The target was an HPt domain-containing protein from bacteria.

Target sequence: MSQEKIIVTIDKDLEDLIPGFLSNRNKEIALLQRAHAAGDFPTMQSIGHSLKGVGGGYGFDRMSELGAEIETAAKCRMIDHLKELIESYSDYLARVEIRYA

Starting antibody Fv, numbered sequentially along its heavy (H:) and light (L:) chains: VH: DVQLQESGPSLVKPSQTLSLTCSVTGDSVTSTWRSWIRKFPGNRLEYMGYVDEEGGANYNPSLKSRISITRDTSKNQYYLDLNSVTTEDTATYYCANKDLDYWGQGTLVTVSA VL: DIVLTQSPATLSVTPGNSVSLSCRASQSVSFALHWYQQKSHESPRLLIKAASVRESGIPSRFSGSGSGTDFTLSINSVETEDFGMYFCQQSLRMPWTFGGGTKLEIK

In silico complex, binder last:
Amino acid sequence: MSQEKIIVTIDKDLEDLIPGFLSNRNKEIALLQRAHAAGDFPTMQSIGHSLKGVGGGYGFDRMSELGAEIETAAKCRMIDHLKELIESYSDYLARVEIRYA
Amino acid sequence: DVQLQESGPSLVKPSQTLSLTCSVTGDSVTSTWRSWIRKFPGNRLEYMGYVDEEGGANYNPSLKSRISITRDTSKNQYYLDLNSVTTEDTATYYCANKDLDYWGQGTLVTVSA
Amino acid sequence: DIVLTQSPATLSVTPGNSVSLSCRASQSVSFALHWYQQKSHESPRLLIKAASVRESGIPSRFSGSGSGTDFTLSINSVETEDFGMYFCQQSLRMPWTFGGGTKLEIK
């Protein structure tokens, strides 16, 4: 069972924005979990679309990929796949370690 | 329901700017990402980039210094500008939706002296 | 960039027979792989999305399978209207990329 960190290098000029950014991402996990339990595919699709865009903007490339997967799975109503993706996203955020350069 | 239609010149000279318009009907241009794709002779497709719901753009790194994708919400149109073209930019240009499920008919642009 | 390699480049088939077209990704694209058909002088037409989900209005003789790096488009009992180019496309990672295509032609 690996507890390995996922290193994300962020422009030092963005340091002040990162705590709020990550706080919002963690709030989105609860929203995704609730939407999944309710079968609310449009909500999961919308959150996935948003993650795809904002992840890239801050240099979180893996977040952007997870966003793309969540959006695609939601559009295609792949409920079991969405459960796995939401868990992967939660694990990703728990393991991210920020390094400023 | 949703229709996309490319328009613009069919012939552009080297070193000029290639400028194309995509007219959107049946949907707001701001409702989703609006993409440009091109197909070269020999059947190679290249995703060029998009403008998003907020007017921000994302470009294929291979084109970033030369490409601009913008929109005009009052005309319900979005645009491709590709600077400093060469004969290697000869292609059929398509506009498309985010999911690439709706495409325009395509417009052949030839770059030739 | 994620490279998508399609094989074979050309596939000759007698109508009524079945074929499979391959798309291989240079790194995992998960299930974010899509298939398009393009006939001469037409725009690409989405056939299969998310590796295996048929787009509305697409005949059931088309099906897709695979995940990760290896994907297959299958056409059961090819009809004369099916001849043309077939492309795969990944939407996992920007820039989105297309495969080089497979030409399906009459034998």

All structures and effects on binding described here came from computational prediction, not from laboratory measurement.

## Variant 1: L:L92G

When L:L92G was introduced into the starting design, predicted binding declined sharply. In CDR-L3, the leucine had rested against target E65 and E69; with glycine, the antibody could not be placed reliably. Removing the side chain probably cost packing and loosened the loop.

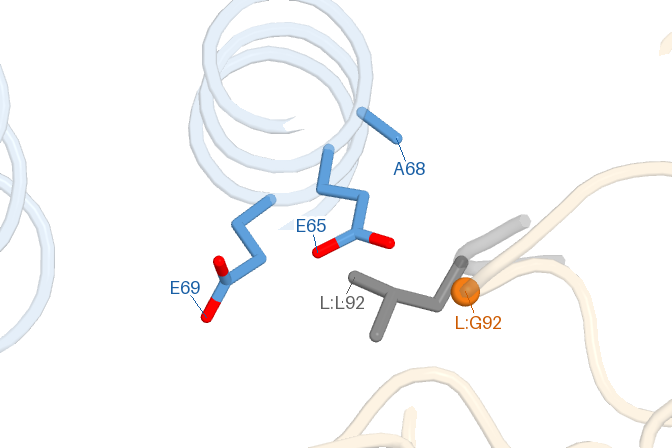
L:L92G overlaid on the earlier pose, with the old side chain gray, the new residue orange and target E65, A68 and E69 blue. These views use one predicted model apiece and draw its polar contacts as dashes; the discussion ignores those that don't recur across predictions.

## Variant 2: L:K49Y

L:K49Y greatly destabilized the modelled complex. The framework lysine had lain against target C76, but tyrosine yielded no dependable arrangement, perhaps because a rigid ring fitted poorly where a flexible chain had been.

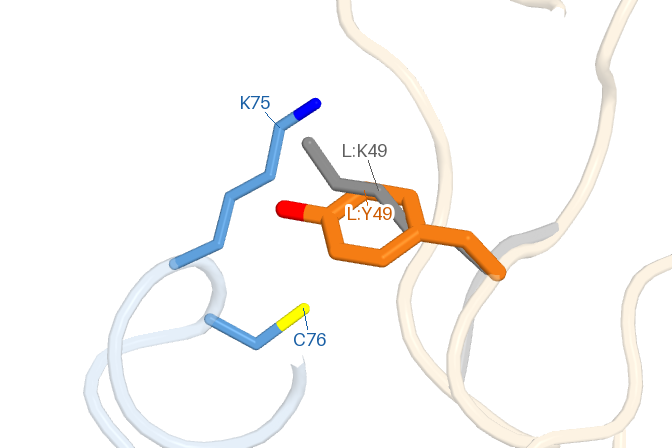
L:K49Y overlaid on the earlier pose beside target K75 and C76.

## Variant 3: H:N58G + L:A32L + L:E55M

For H:N58G + L:A32L + L:E55M, predicted affinity improved, making this variant the current lead. In CDR-L1, L:A32 had lacked a steady contact, whereas leucine reached target A68, E69 and T72. H:K98 also gained a hydrogen bond to target H49. The two CDR2 positions made no lasting contact before or after, so added leucine packing was the likeliest explanation, although no variant isolated it.

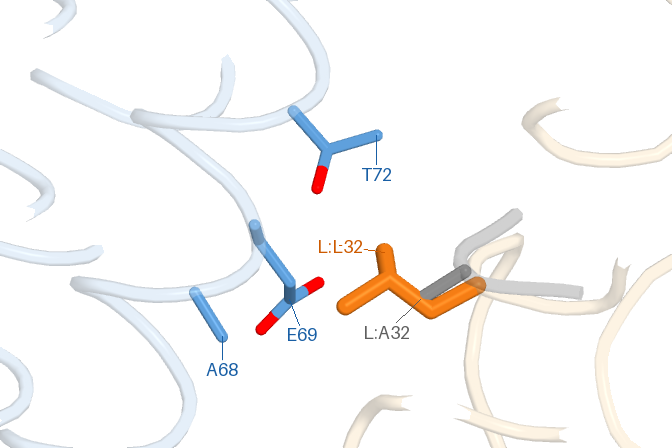
L:A32L with target A68, E69 and T72.

## Variant 4: L:F31Y + L:L32G + L:S91T

When L:F31Y + L:L32G + L:S91T entered the current lead, computed binding fell steeply, leaving no trustworthy pose. In CDR-L1, L:F31 had nestled among target E69, T72, A73, M78, H81 and L85, while L:S91 in CDR-L3 had only grazed A68. A hydroxyl in that partly hydrophobic patch, or loss of the leucine packing, could have been responsible.

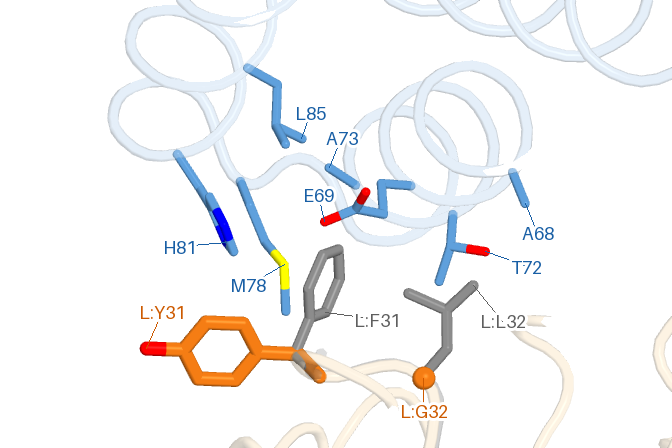
L:F31Y + L:L32G on the earlier pose, with target residues including A68, T72, M78 and L85.

## Variant 5: L:F31H + L:L32I + L:R93L

L:F31H + L:L32I + L:R93L strongly destabilized the predicted complex, and its geometry became uncertain. The substitutions put a more polar ring and a differently branched chain at two packing positions, and removed the CDR-L3 arginine that had formed a salt bridge with target E65. Any of these might have contributed.

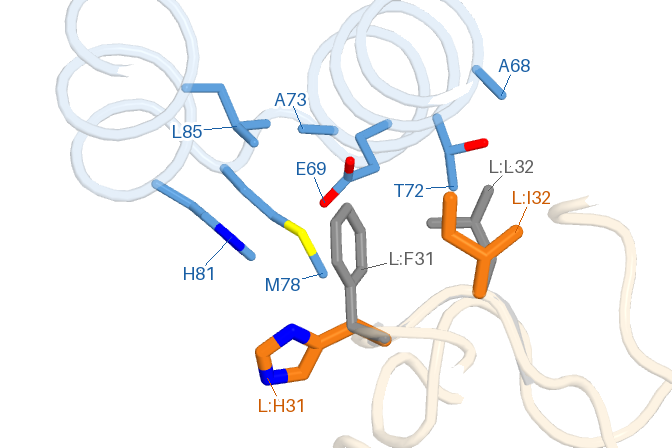
L:F31H + L:L32I on the earlier pose, with target residues including E69, T72, M78 and H81.

## Variant 6: L:F31H + L:A50S

For L:F31H + L:A50S, expected affinity dropped markedly, and no clear binding mode emerged. In CDR-L2, L:A50 had brushed target T72, C76 and M78, beside the patch covered by L:F31. Both substitutions added polarity where the surface seemed to prefer hydrocarbon.

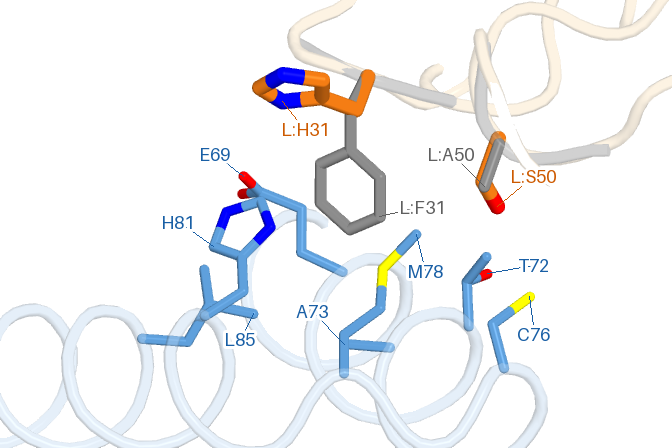
L:F31H + L:A50S on the earlier pose, with target residues including T72, C76 and M78.

## Variant 7: H:D99Y + L:L32M + L:S91P

When H:D99Y + L:L32M + L:S91P was introduced, predicted binding declined severely. H:D99 in CDR-H3 had formed a salt bridge with target K75, which tyrosine could not reproduce. Methionine may also have disturbed packing, and proline may have distorted CDR-L3, but the model was too uncertain to tell.

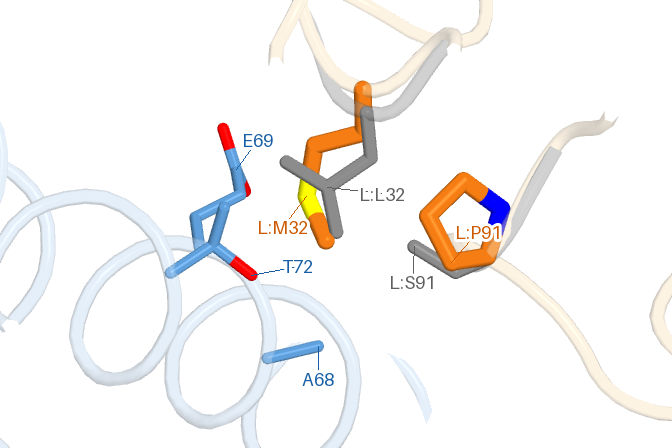
L:L32M + L:S91P on the earlier pose beside target A68, E69 and T72.

## Variant 8: L:L92R

L:L92R left the computed complex far less stable, with no reliable placement. Although target E65 and E69 were acidic, a positive charge did not replace the leucine's packing. Glutamate also offers methylene groups, and these may have mattered more here.

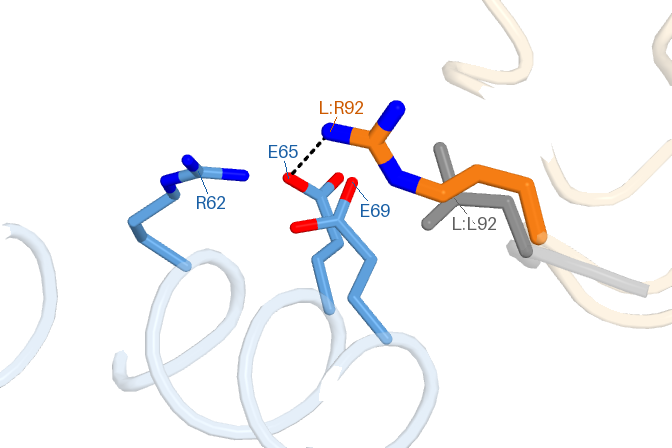
L:L92R with target R62, E65 and E69.

## Variant 9: L:L92F

For L:L92F, predicted affinity declined, though less than with glycine or arginine. Phenylalanine retained the contacts with target E65 and E69, suggesting that hydrophobicity preserved the interaction while leucine's shape fitted better.

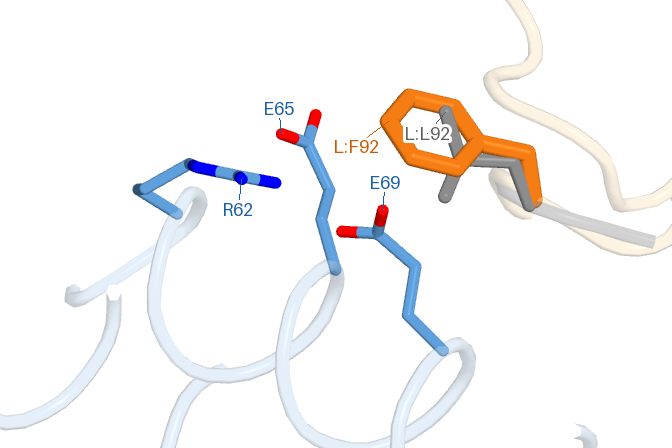
L:L92F with target R62, E65 and E69.

## Variant 10: H:K98R + L:F31M

When H:K98R + L:F31M entered the current lead, modelled binding weakened greatly and the interface became ill-defined. In CDR-H3, H:K98 had hydrogen-bonded to target H49 and paired with E71, despite lying near the positive K52. Arginine kept the charge in a different shape, while methionine removed the broad aromatic face of L:F31. Their effects could not be separated.

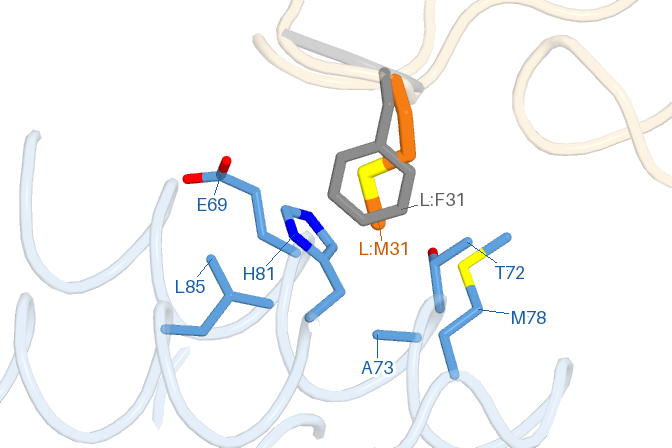
L:F31M with target E69, T72, A73, M78, H81 and L85.

## Variant 11: H:E53T + L:L92K

H:E53T + L:L92K severely destabilized the predicted complex, leaving no credible pose. The shorter threonine probably could not maintain the hydrogen bond from H:E53, in CDR-H2, to target H49. Lysine, like arginine earlier, put charge where L:L92 had supplied nonpolar packing.

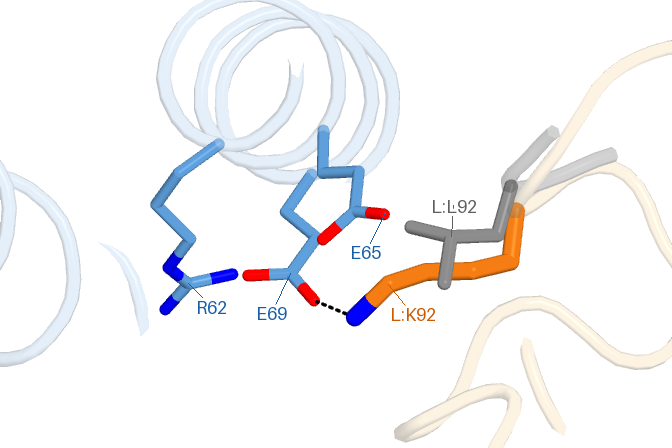
L:L92K with target R62, E65 and E69.

## Variant 12: H:R34W + L:W96Y

For H:R34W + L:W96Y, computed affinity improved greatly, and both substitutions joined the current lead. Neither original residue, in CDR-H1 and CDR-L3 respectively, had steadily touched the target. Afterwards H:W34 still did not, and L:Y96 only skimmed target K52.

Meanwhile, H:K98 exchanged its hydrogen bond to target H49 for packing and no longer lay close to K52, though it now sat near K75. The contacts did not explain so large a gain; an indirect reshaping of the loops was one possibility.

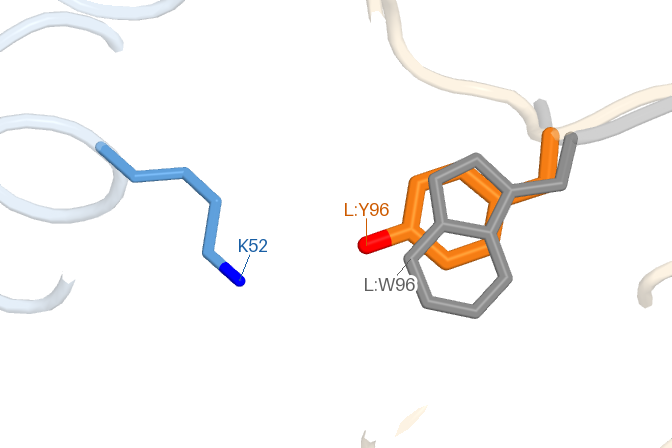
L:W96Y with target K52.

## Variant 13: H:K98Y + L:K49R + L:L92F

When H:K98Y + L:K49R + L:L92F was introduced, predicted binding held steady, and the current lead was retained. H:Y98 still lay against target H49 and E71, losing both the E71 salt bridge and the like-charge encounter with K75. L:R49 kept the contact with target C76 and added packing against K75, still near its positive charge, while L:F92 kept leucine's partners.

Elsewhere, H:W33 reached target G53 and L:Y96 hydrogen-bonded to target K52. Since L:L92F alone had been unfavorable, gains and losses may have cancelled.

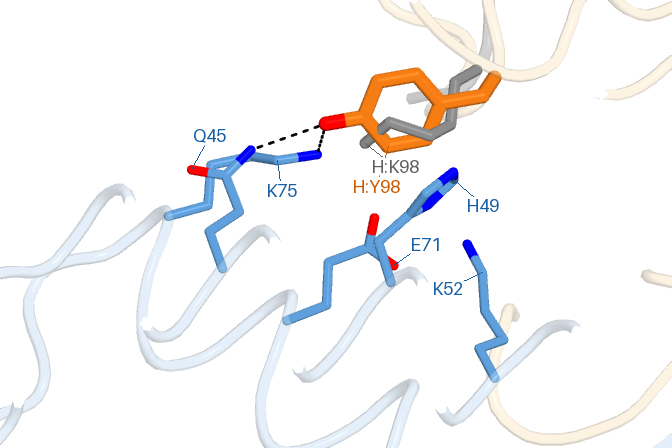
H:K98Y with target Q45, H49, K52, E71 and K75.

## Variant 14: L:R93I

L:R93I greatly destabilized the modelled complex. Isoleucine still touched target E65 but could not form arginine's salt bridge. This single substitution suggested that L:R93 served through charge pairing, whereas its neighbor L:L92 engaged the same glutamate through packing.

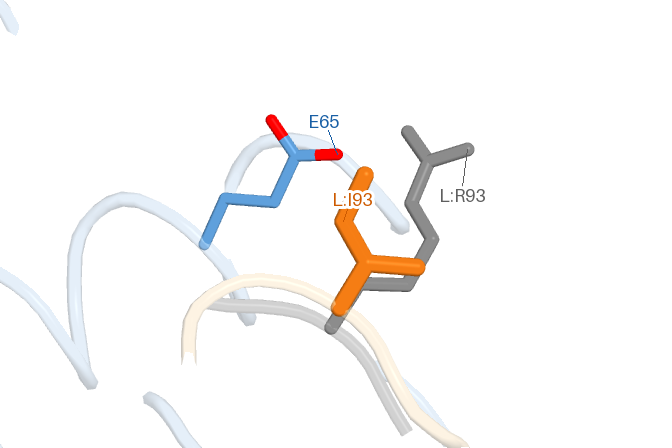
L:R93I with target E65.

## Variant 15: H:K98D

For H:K98D, predicted affinity improved, and the variant became the current lead. Lysine had rested on target H49 and paired with E71, but sat near the positive K75. Aspartate instead formed a salt bridge with target K52, and H:W33 gained contact with target G53. These changes apparently outweighed losing the old bridge and placing a negative charge near E71.

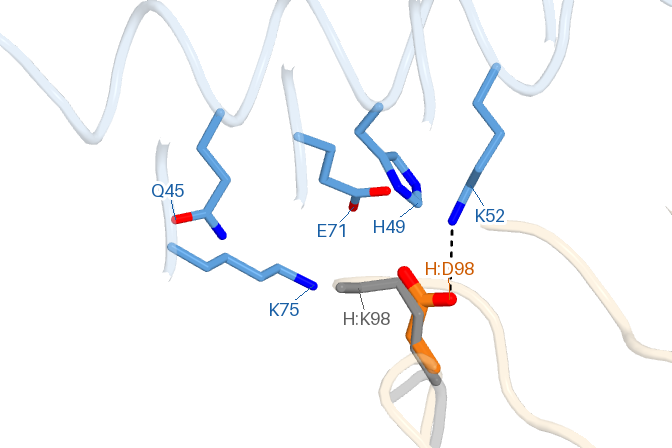
H:K98D with target Q45, H49, K52, E71 and K75.

## The final design

The best design carried H:R34W + H:N58G + H:K98D + L:A32L + L:E55M + L:W96Y. It was predicted to bind far better than the starting antibody, with a confidently modelled interface.

Final sequence: VH: DVQLQESGPSLVKPSQTLSLTCSVTGDSVTSTWWSWIRKFPGNRLEYMGYVDEEGGAGYNPSLKSRISITRDTSKNQYYLDLNSVTTEDTATYYCANDDLDYWGQGTLVTVSA VL: DIVLTQSPATLSVTPGNSVSLSCRASQSVSFLLHWYQQKSHESPRLLIKAASVRMSGIPSRFSGSGSGTDFTLSINSVETEDFGMYFCQQSLRMPYTFGGGTKLEIK

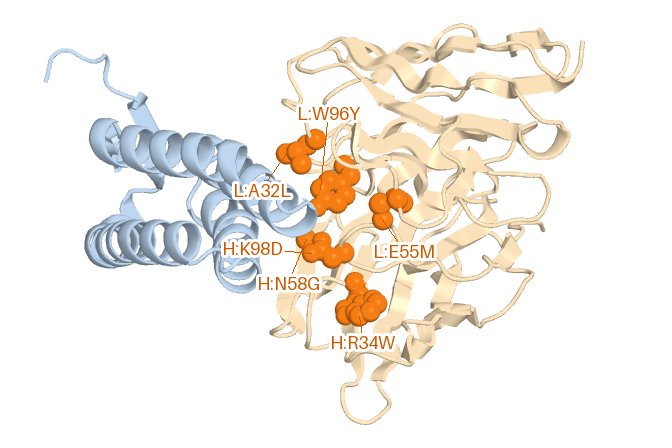
The final complex, with the target pale blue, the binder pale orange and side chains differing from the start as orange spheres.

The predictions favored nonpolar light-chain packing on the target's helical surface: phenylalanine at L:31 over the patch around A73, M78 and L85, leucine at L:32 against A68, E69 and T72, and leucine at L:92 against E65 and E69. L:K49 and L:V53 covered target C76, while H:W33 lay across target H49, K52 and G53.

Around this packing, the models favored matched charges, pairing L:R93 with target E65, H:D98 with K52 and H:D99 with K75. Hydrogen bonds linked H:W33 and H:E53 to target H49, and L:S30 to E69. The aromatic pair H:W34 and L:Y96 was also favored, despite making little direct contact.

The clearest choices to avoid, by prediction, were glycine, arginine or, less severely, phenylalanine at L:92, tyrosine at L:49, and loss of the L:R93 salt bridge. Every variant replacing L:F31 also fared much worse, although each carried other substitutions.